The starting design is a 91-residue minibinder that lays two helices against protein S100 from Percomorphaceae, a group of fishes.

Target sequence: MFYLLYQERKARKDQEDSCRNSLPTHIPELFMMESAVAVLVSQFKAYAGSDGSSDTLSRDEFHRLVTSELPNMVKNAGDPAVVDQLMSSLDKDNDGELSFLEFWQLIGHLASKHGGFSQ

Starting design: DPPSSPLSDDEKRILRRIYEKEIPKLIRAIFRSLFRIARLLAQLEDAVDNGESEEEIARIDRKLAKEARTALRLMLMLLFVGFLMEQVMNQ

Predicted complex (target, then binder):
């Protein structure tokens, strides 16, 4: 999967570089980080369905993901409803789905809130 | 009292301090994982450009999948810790 994604991105970038005067060229570090984020999106889609075709996680898929990846945190919370409460706190529009964008925005929010504002 | 007695002021202070220490660690671990993914992508580029075997390319691809799962697990941990800290602070 990621090999094909890399090949497609490299081909597009080589084509863009041949038009250098009309477009600002990438900075190598930015290209690598953009590709790293694409890898995360691909992995998130894999959790969203067996073939990775959906951009959202249902409540049941999220519950299975958290309990399979973080079993000790779920157990140590001591509340059997904790994963459902977590999902409800993340799903701000209450549509029962969690998009990668919502997931990413909440990561950024926590980093901003706790990265320099301890009060 | 019921099994879910409110936390004492001392217990809240201890939990808040634990979560406050964990959040920067998780953020750092997430960025380390993203940089590791970026390095693996550079290794993949080199393997393709040098005409390395399908087995070597597949090995790097499996490492990418593993590191992507690690990064997402760390992000889930961060969201979970942030949620738990918010609950403690709101008691």
């Amino acid at each position: 999967m990621f090999y094909l994604l890399y090949q497609e991105r490299k081909a597009r970038k080589d084509q863009e570089d041949s038009c250098r005067n009309s477009l600002p060229t990438h900075i190598p570090e930015l290209f690598m980080m953009e590709s790293a984020v694409a890898v995360l999106v691909s992995q998130f889609k894999a959790y969203a369905g067996s073939d990775g075709s959906s951009d959202t996680l249902s409540r049941d898929e999220f519950h299975r993901l958290v309990t399979s990846e973080l079993p000790n945190m779920v157990k140590n919370a001591g509340d059997p409803a904790v994963v459902d409460q977590l999902m409800s706190s993340l799903d701000k529009d209450n549509d029962g789905e969690l998009s990668f964008l919502e997931f990413w925005q909440l990561i950024g929010h926590l980093a901003s809130k706790h990265g320099g504002f301890s009060q | 009292d019921p099994p879910s007695s409110p936390l004492s002021d001392d217990e809240k202070r201890i939990l808040r301090r634990i979560y406050e220490k964990e959040i920067p660690k998780l953020i750092r671990a997430i960025f380390r994982s993203l940089f590791r993914i970026a390095r693996l992508l550079a290794q993949l580029e080199d393997a393709v450009d040098n005409g390395e075997s399908e087995e070597e390319i597949a090995r790097i691809d499996r490492k990418l999948a593993k590191e992507a799962r690690t990064a997402l697990r760390l992000m889930l941990m961060l969201l979970f810790v942030g949620f738990l800290m918010e609950q403690v602070m709101n008691q």

The binder's first helix runs along the target's M32 to L40 and reaches Y3 and Y6. Its second sets M75, L76, L78, L79 and F80 against a hydrophobic surface that includes the target's L65, L86, F103 and I107. All structures and binding changes here are computed, not measured. Each trial makes one swap in the running best, initially the starting design.

Binder A38, in the first helix, touches the target's M32. Does A38S compromise predicted binding relative to the running best?

Result: No, it matches it, and the swap is not kept. Serine still meets M32, probably because it is nearly as small as alanine.

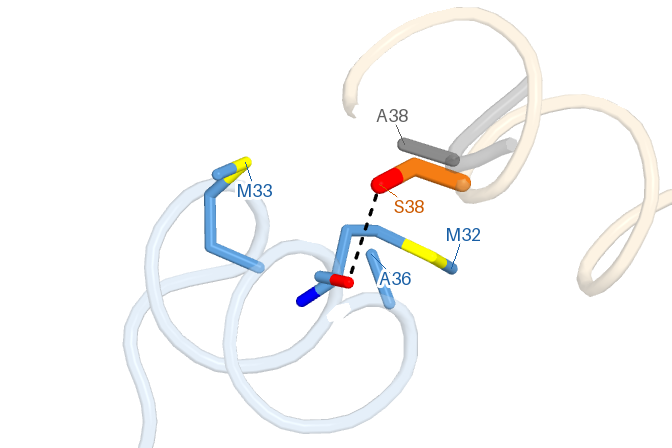
A38S beside the target's M32, M33 and A36, with the old side chain gray, the new one orange and target residues blue. Throughout, dashed lines are the polar contacts of just the one model drawn; a bond that most other predictions lack is treated as absent in the text.

Binder F83, in the second helix, lies against the target's Q85, L86 and S89. Is the F83T variant's predicted binding stronger or weaker?

Result: Weaker. Threonine reaches only L86, which the binder's F80 no longer touches. A short, branched side chain apparently cannot cover the surface the ring does, so F83 stays.

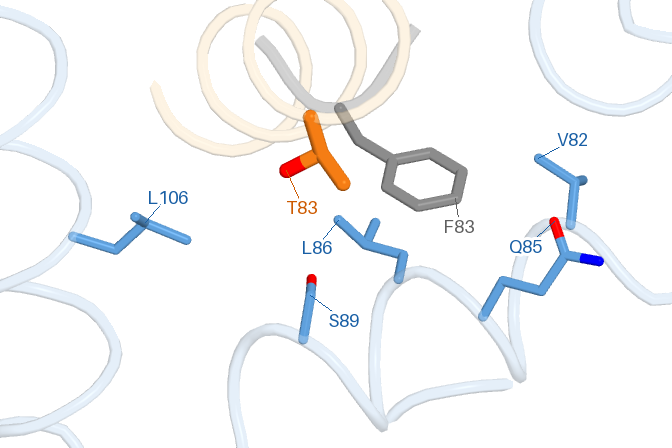
F83T with the target's Q85, L86 and S89.

Binder L44, in the first helix, rests on the target's Y3. What's the predicted binding verdict on L44A?

Result: Indifferent, with no real change. Alanine meets the target's F2 instead, as does the binder's L41. These shifts may offset the lost bulk. Leucine remains.

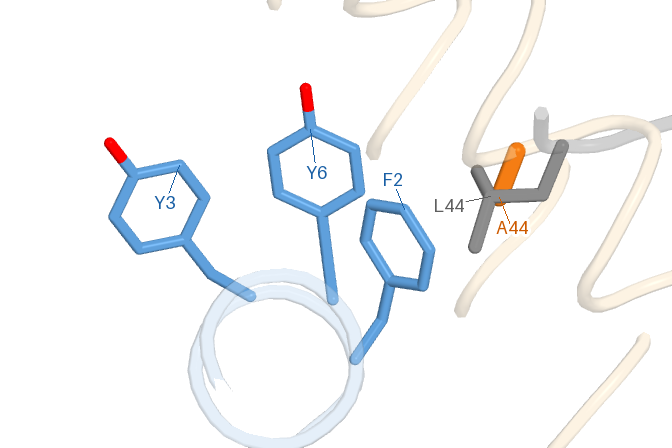
L44A near the target's F2, Y3 and Y6.

One turn along, binder E45 touches the target's Y6. Could you tell me whether E45Y improves predicted affinity?

Result: No, it holds steady. Tyrosine keeps Y6 and adds the target's I27 and M32, but the wider contact brings no evident benefit and is not carried forward.

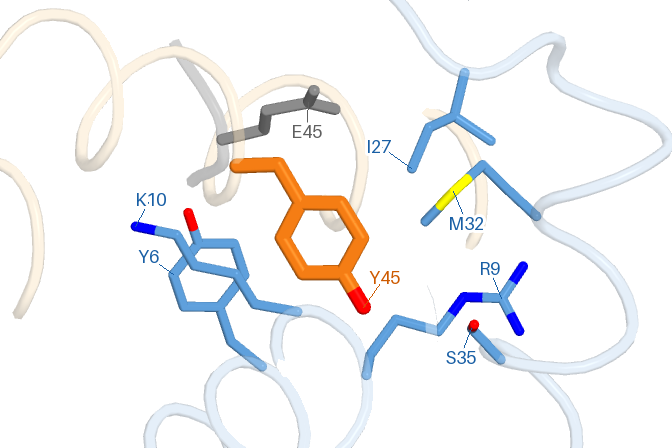
E45Y with the target's Y6, I27 and M32.

Binder I37, in the first helix, sits against the target's A36 and V39. Does I37Q compromise predicted binding?

Result: Yes, severely, and the variant cannot be placed on the target with confidence. A polar amide is probably ill suited to this nonpolar patch, which offers it no side chain to hydrogen-bond with. I37 stays.

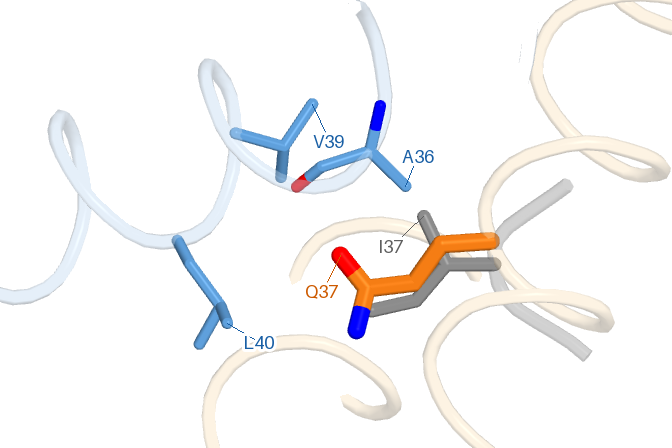
I37Q with the target's A36, V39 and L40.

Binder A42, in the first helix, only grazes the target's M32. Which word fits the A42L variant's predicted binding: stronger or weaker?

Result: Neither; about equal. Leucine makes fuller contact with M32, and the binder's L41 joins it. Extra packing at this apparent edge of the interface seems to matter little, and alanine remains.

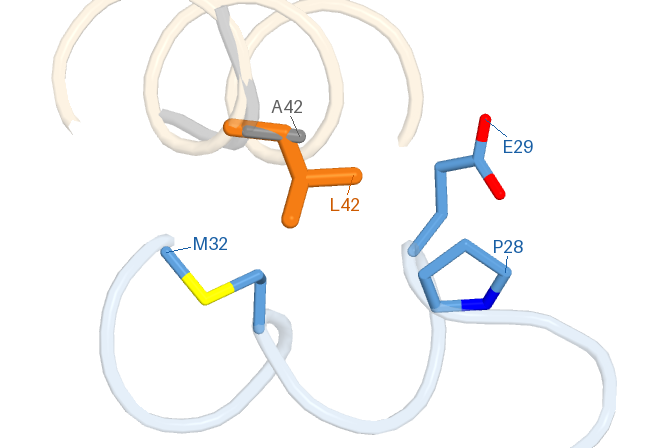
A42L near the target's P28, E29 and M32.

Binder L72, in the second helix, nestles among the target's L40, Q43, Y47 and F103. What's the predicted verdict on L72E?

Result: Strongly unfavorable, with far weaker binding and no trustworthy pose. Glutamate would likely have to shed water and bury its charge in a largely hydrophobic pocket. The swap is dropped.

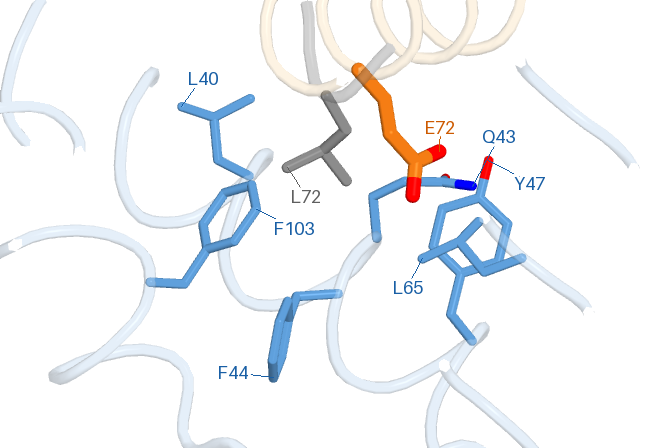
L72E, laid onto the earlier design's pose, with the target's L40, Q43, Y47 and F103.

A turn earlier, binder A68 touches the target's Q43. Can you say whether A68Y improves predicted affinity?

Result: No, it drops. Tyrosine hydrogen-bonds to Q43 and reaches the target's V39, while the binder's L76 loses the target's F103. The ring may nudge the helix out of its seat, though the contacts alone do not settle this. A68 stays.

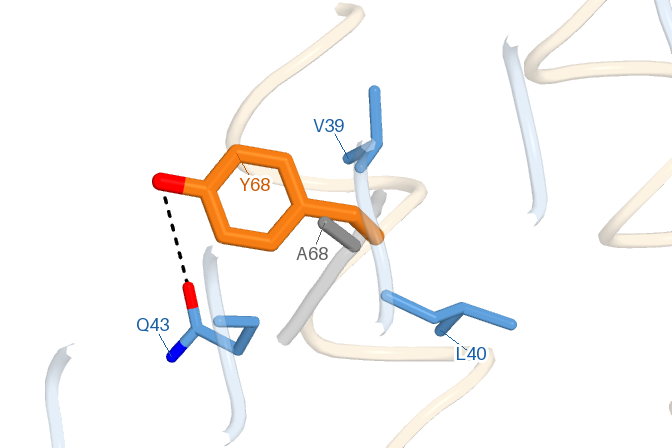
A68Y with the target's V39, L40 and Q43.

Binder M77, in the second helix, leans on the target's L70 and M73. Does M77A compromise predicted binding?

Result: No, it comes out level. Alanine keeps L70 and loses M73, while the binder's E45 gains salt bridges to the target's R9 and K13. The long side chain seems dispensable, but with no gain the swap is set aside.

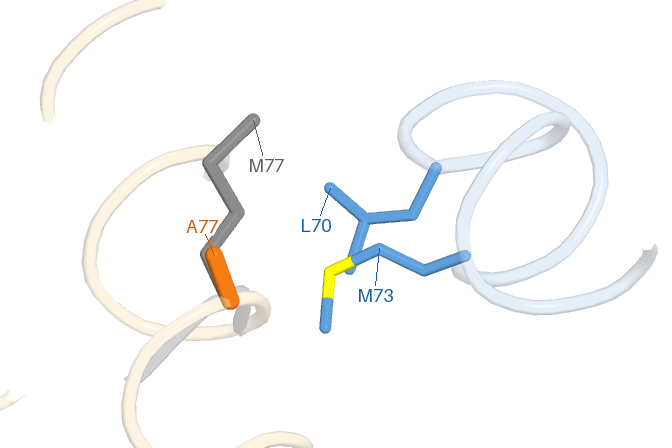
M77A beside the target's L70 and M73.

Binder L34, in the first helix, contacts the target's M33 and L40. Pick the word for the L34Y variant's predicted binding: stronger or weaker?

Result: Neither; much the same. Tyrosine hydrogen-bonds to the backbone of M33 and touches the target's M33, A36 and V37, but leaves L40. Gains and losses plausibly cancel, and leucine remains.

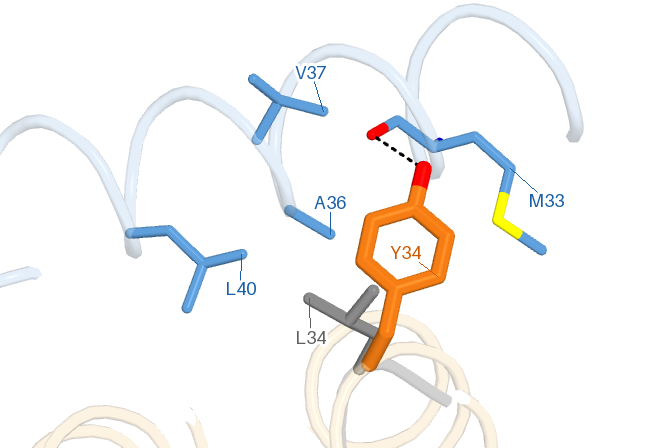
L34Y with the target's M33, A36, V37 and L40.

Binder E45 still lies against the target's Y6. What's the predicted binding verdict on E45A?

Result: Indifferent. Alanine makes no lasting contact with the target. Since glutamate, tyrosine and alanine fare alike, this position probably contributes little. E45 stays.

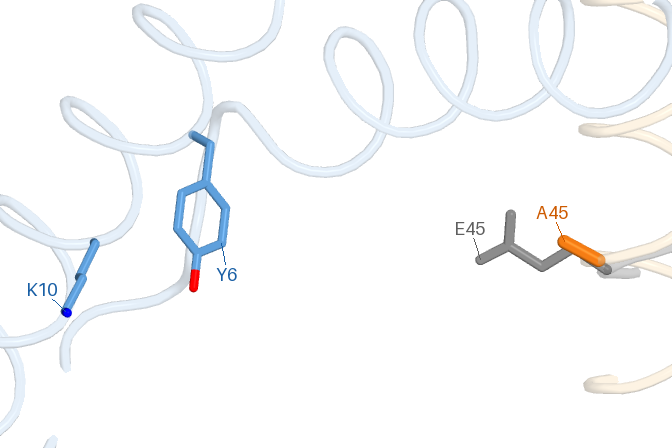
E45A near the target's Y6 and K10.

Binder A71, in the second helix, just brushes the target's L40. I'd be obliged if you could tell me whether A71E improves predicted affinity.

Result: No, it falls sharply, and no reliable pose emerges. Light contact need not mean spare room: a larger, charged side chain probably crowds this nonpolar spot, or disturbs the binder's own fold. Alanine stays.

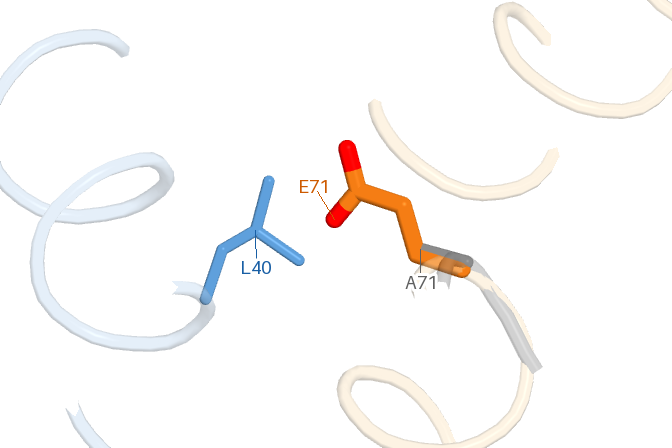
A71E, laid onto the earlier design's pose, beside the target's L40.

Binder L72 still fills the pocket formed by the target's L40, Q43, Y47 and F103. Does L72M compromise predicted binding?

Result: No, it's an improvement, and this variant becomes the running best. Methionine keeps Q43, Y47 and F103 but lets go of L40. Elsewhere, the binder's D49 gains a salt bridge to the target's K10. The contacts do not clearly explain the gain. Methionine is nonpolar, unlike glutamate, and more flexible than leucine, so it may fit the pocket with less strain.

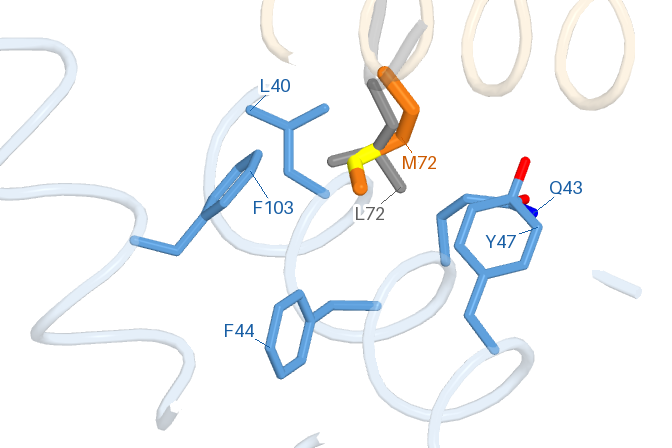
L72M among the target's L40, Q43, Y47 and F103.

In the running best, binder V48, in the first helix, touches the target's Y6. Is the V48I variant's predicted binding stronger or weaker?

Result: Stronger, so the running best now carries L72M+V48I. Isoleucine reaches the target's Y3 as well as Y6, while the binder's D49 trades its salt bridge for contact with Y6. The extra carbon likely fills space against the tyrosine rings while preserving valine's branched shape.

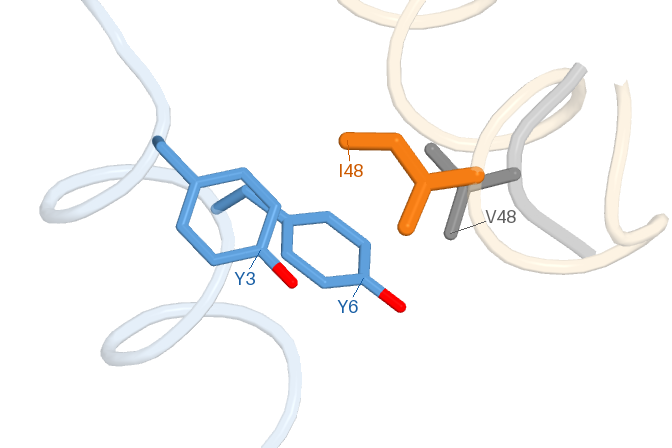
V48I with the target's Y3 and Y6.

Binder E20, in the first helix, has no persistent contact with the target. What's the predicted verdict on E20Q?

Result: Indifferent, with binding essentially unchanged. Glutamine also stays clear of the target, so the charge here seems unimportant. The swap is not kept.

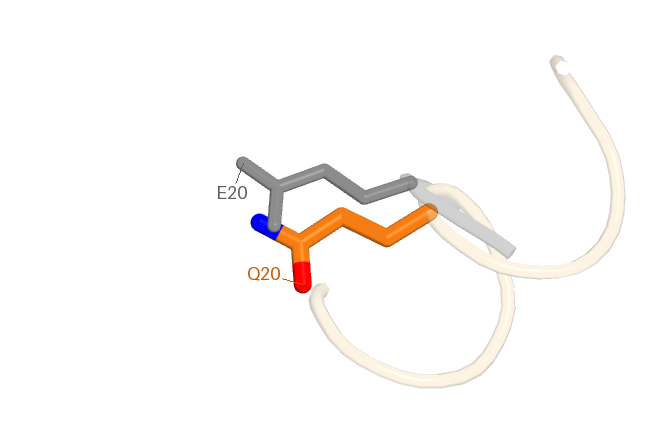
E20Q, with no target residue close enough to draw.

Binder R73, in the second helix, forms a salt bridge with the target's E69 and rests against its L70. Could you tell me whether R73Y improves predicted affinity?

Result: No, it drops steeply, and the variant's placement is uncertain. Tyrosine cannot replace arginine's positive charge, and its rigid ring may fit poorly where a flexible chain lay. R73 stays.

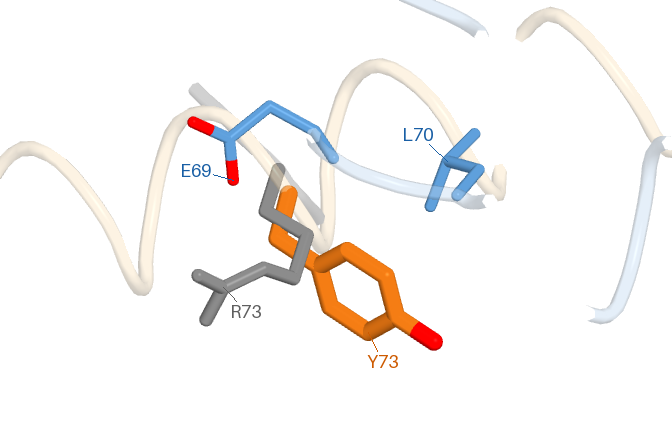
R73Y, laid onto the earlier design's pose, with the target's E69 and L70.

Binder V81, in the second helix, makes only glancing contact with the target's M73. Does V81T compromise predicted binding?

Result: No, it matches the running best. Threonine has a similar shape and skims M73 just as lightly, so its hydroxyl probably costs little. Valine remains.

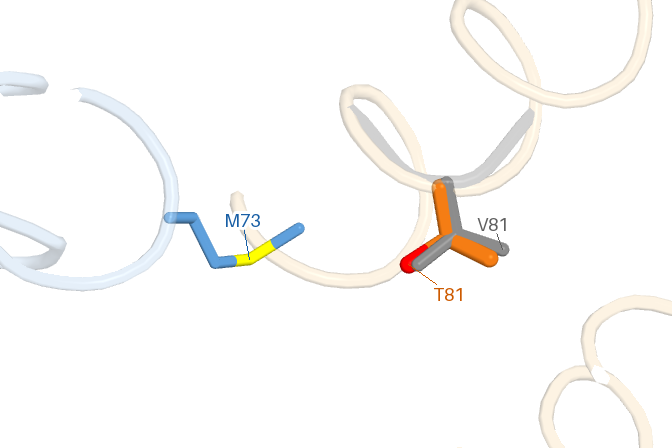
V81T beside the target's M73.

Binder P3, in a loop at the start of the chain, has no steady hold on the target. Is the P3N variant's predicted binding stronger or weaker?

Result: Neither; about equal. Asparagine makes no steady contact either, which fits a position outside the interface. Proline stays.

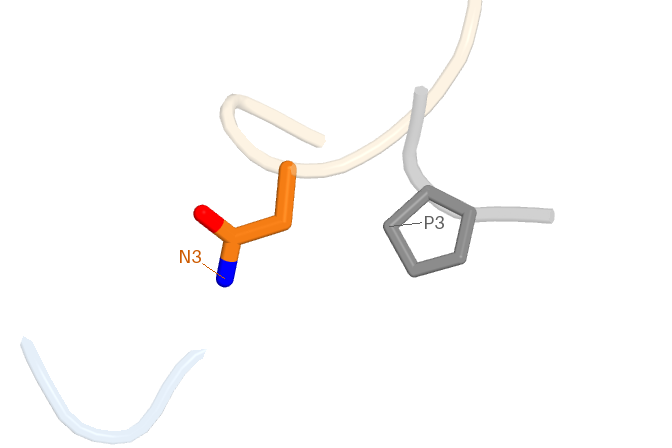
P3N, with the old binder laid onto the new pose and no target residue near enough to draw.

The best design overall is L72M+V48I. Its predicted binding is far better than the starting design's, and its interface is modelled with confidence.

Final design: DPPSSPLSDDEKRILRRIYEKEIPKLIRAIFRSLFRIARLLAQLEDAIDNGESEEEIARIDRKLAKEARTAMRLMLMLLFVGFLMEQVMNQ

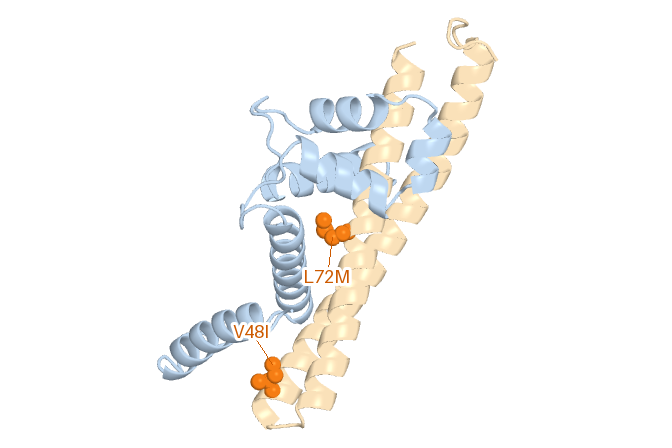
The final complex, with the target pale blue, the binder pale orange and the side chains that differ from the start as orange spheres.

For this target, the predictions favor nonpolar side chains closely fitted to their sites. On the binder, that means isoleucine at 37 against the target's A36 and V39, isoleucine at 48 against Y3 and Y6, methionine at 72 beside Y47 and F103, and phenylalanine at 83 over L86. They also favor arginine at 73, paired with the target's E69, and small residues at 68 and 71. Binder M75, L76, L78, L79 and F80 form the hydrophobic center of the modelled interface, though no trial tests them.

The predictions argue against a polar residue at binder position 37, negative charge at 71 or 72, tyrosine at 68 or 73, and a short side chain at 83. Positions 3, 20, 34, 38, 42, 44, 45, 77 and 81 tolerate the swaps tried, and added contacts there bring no predicted gain.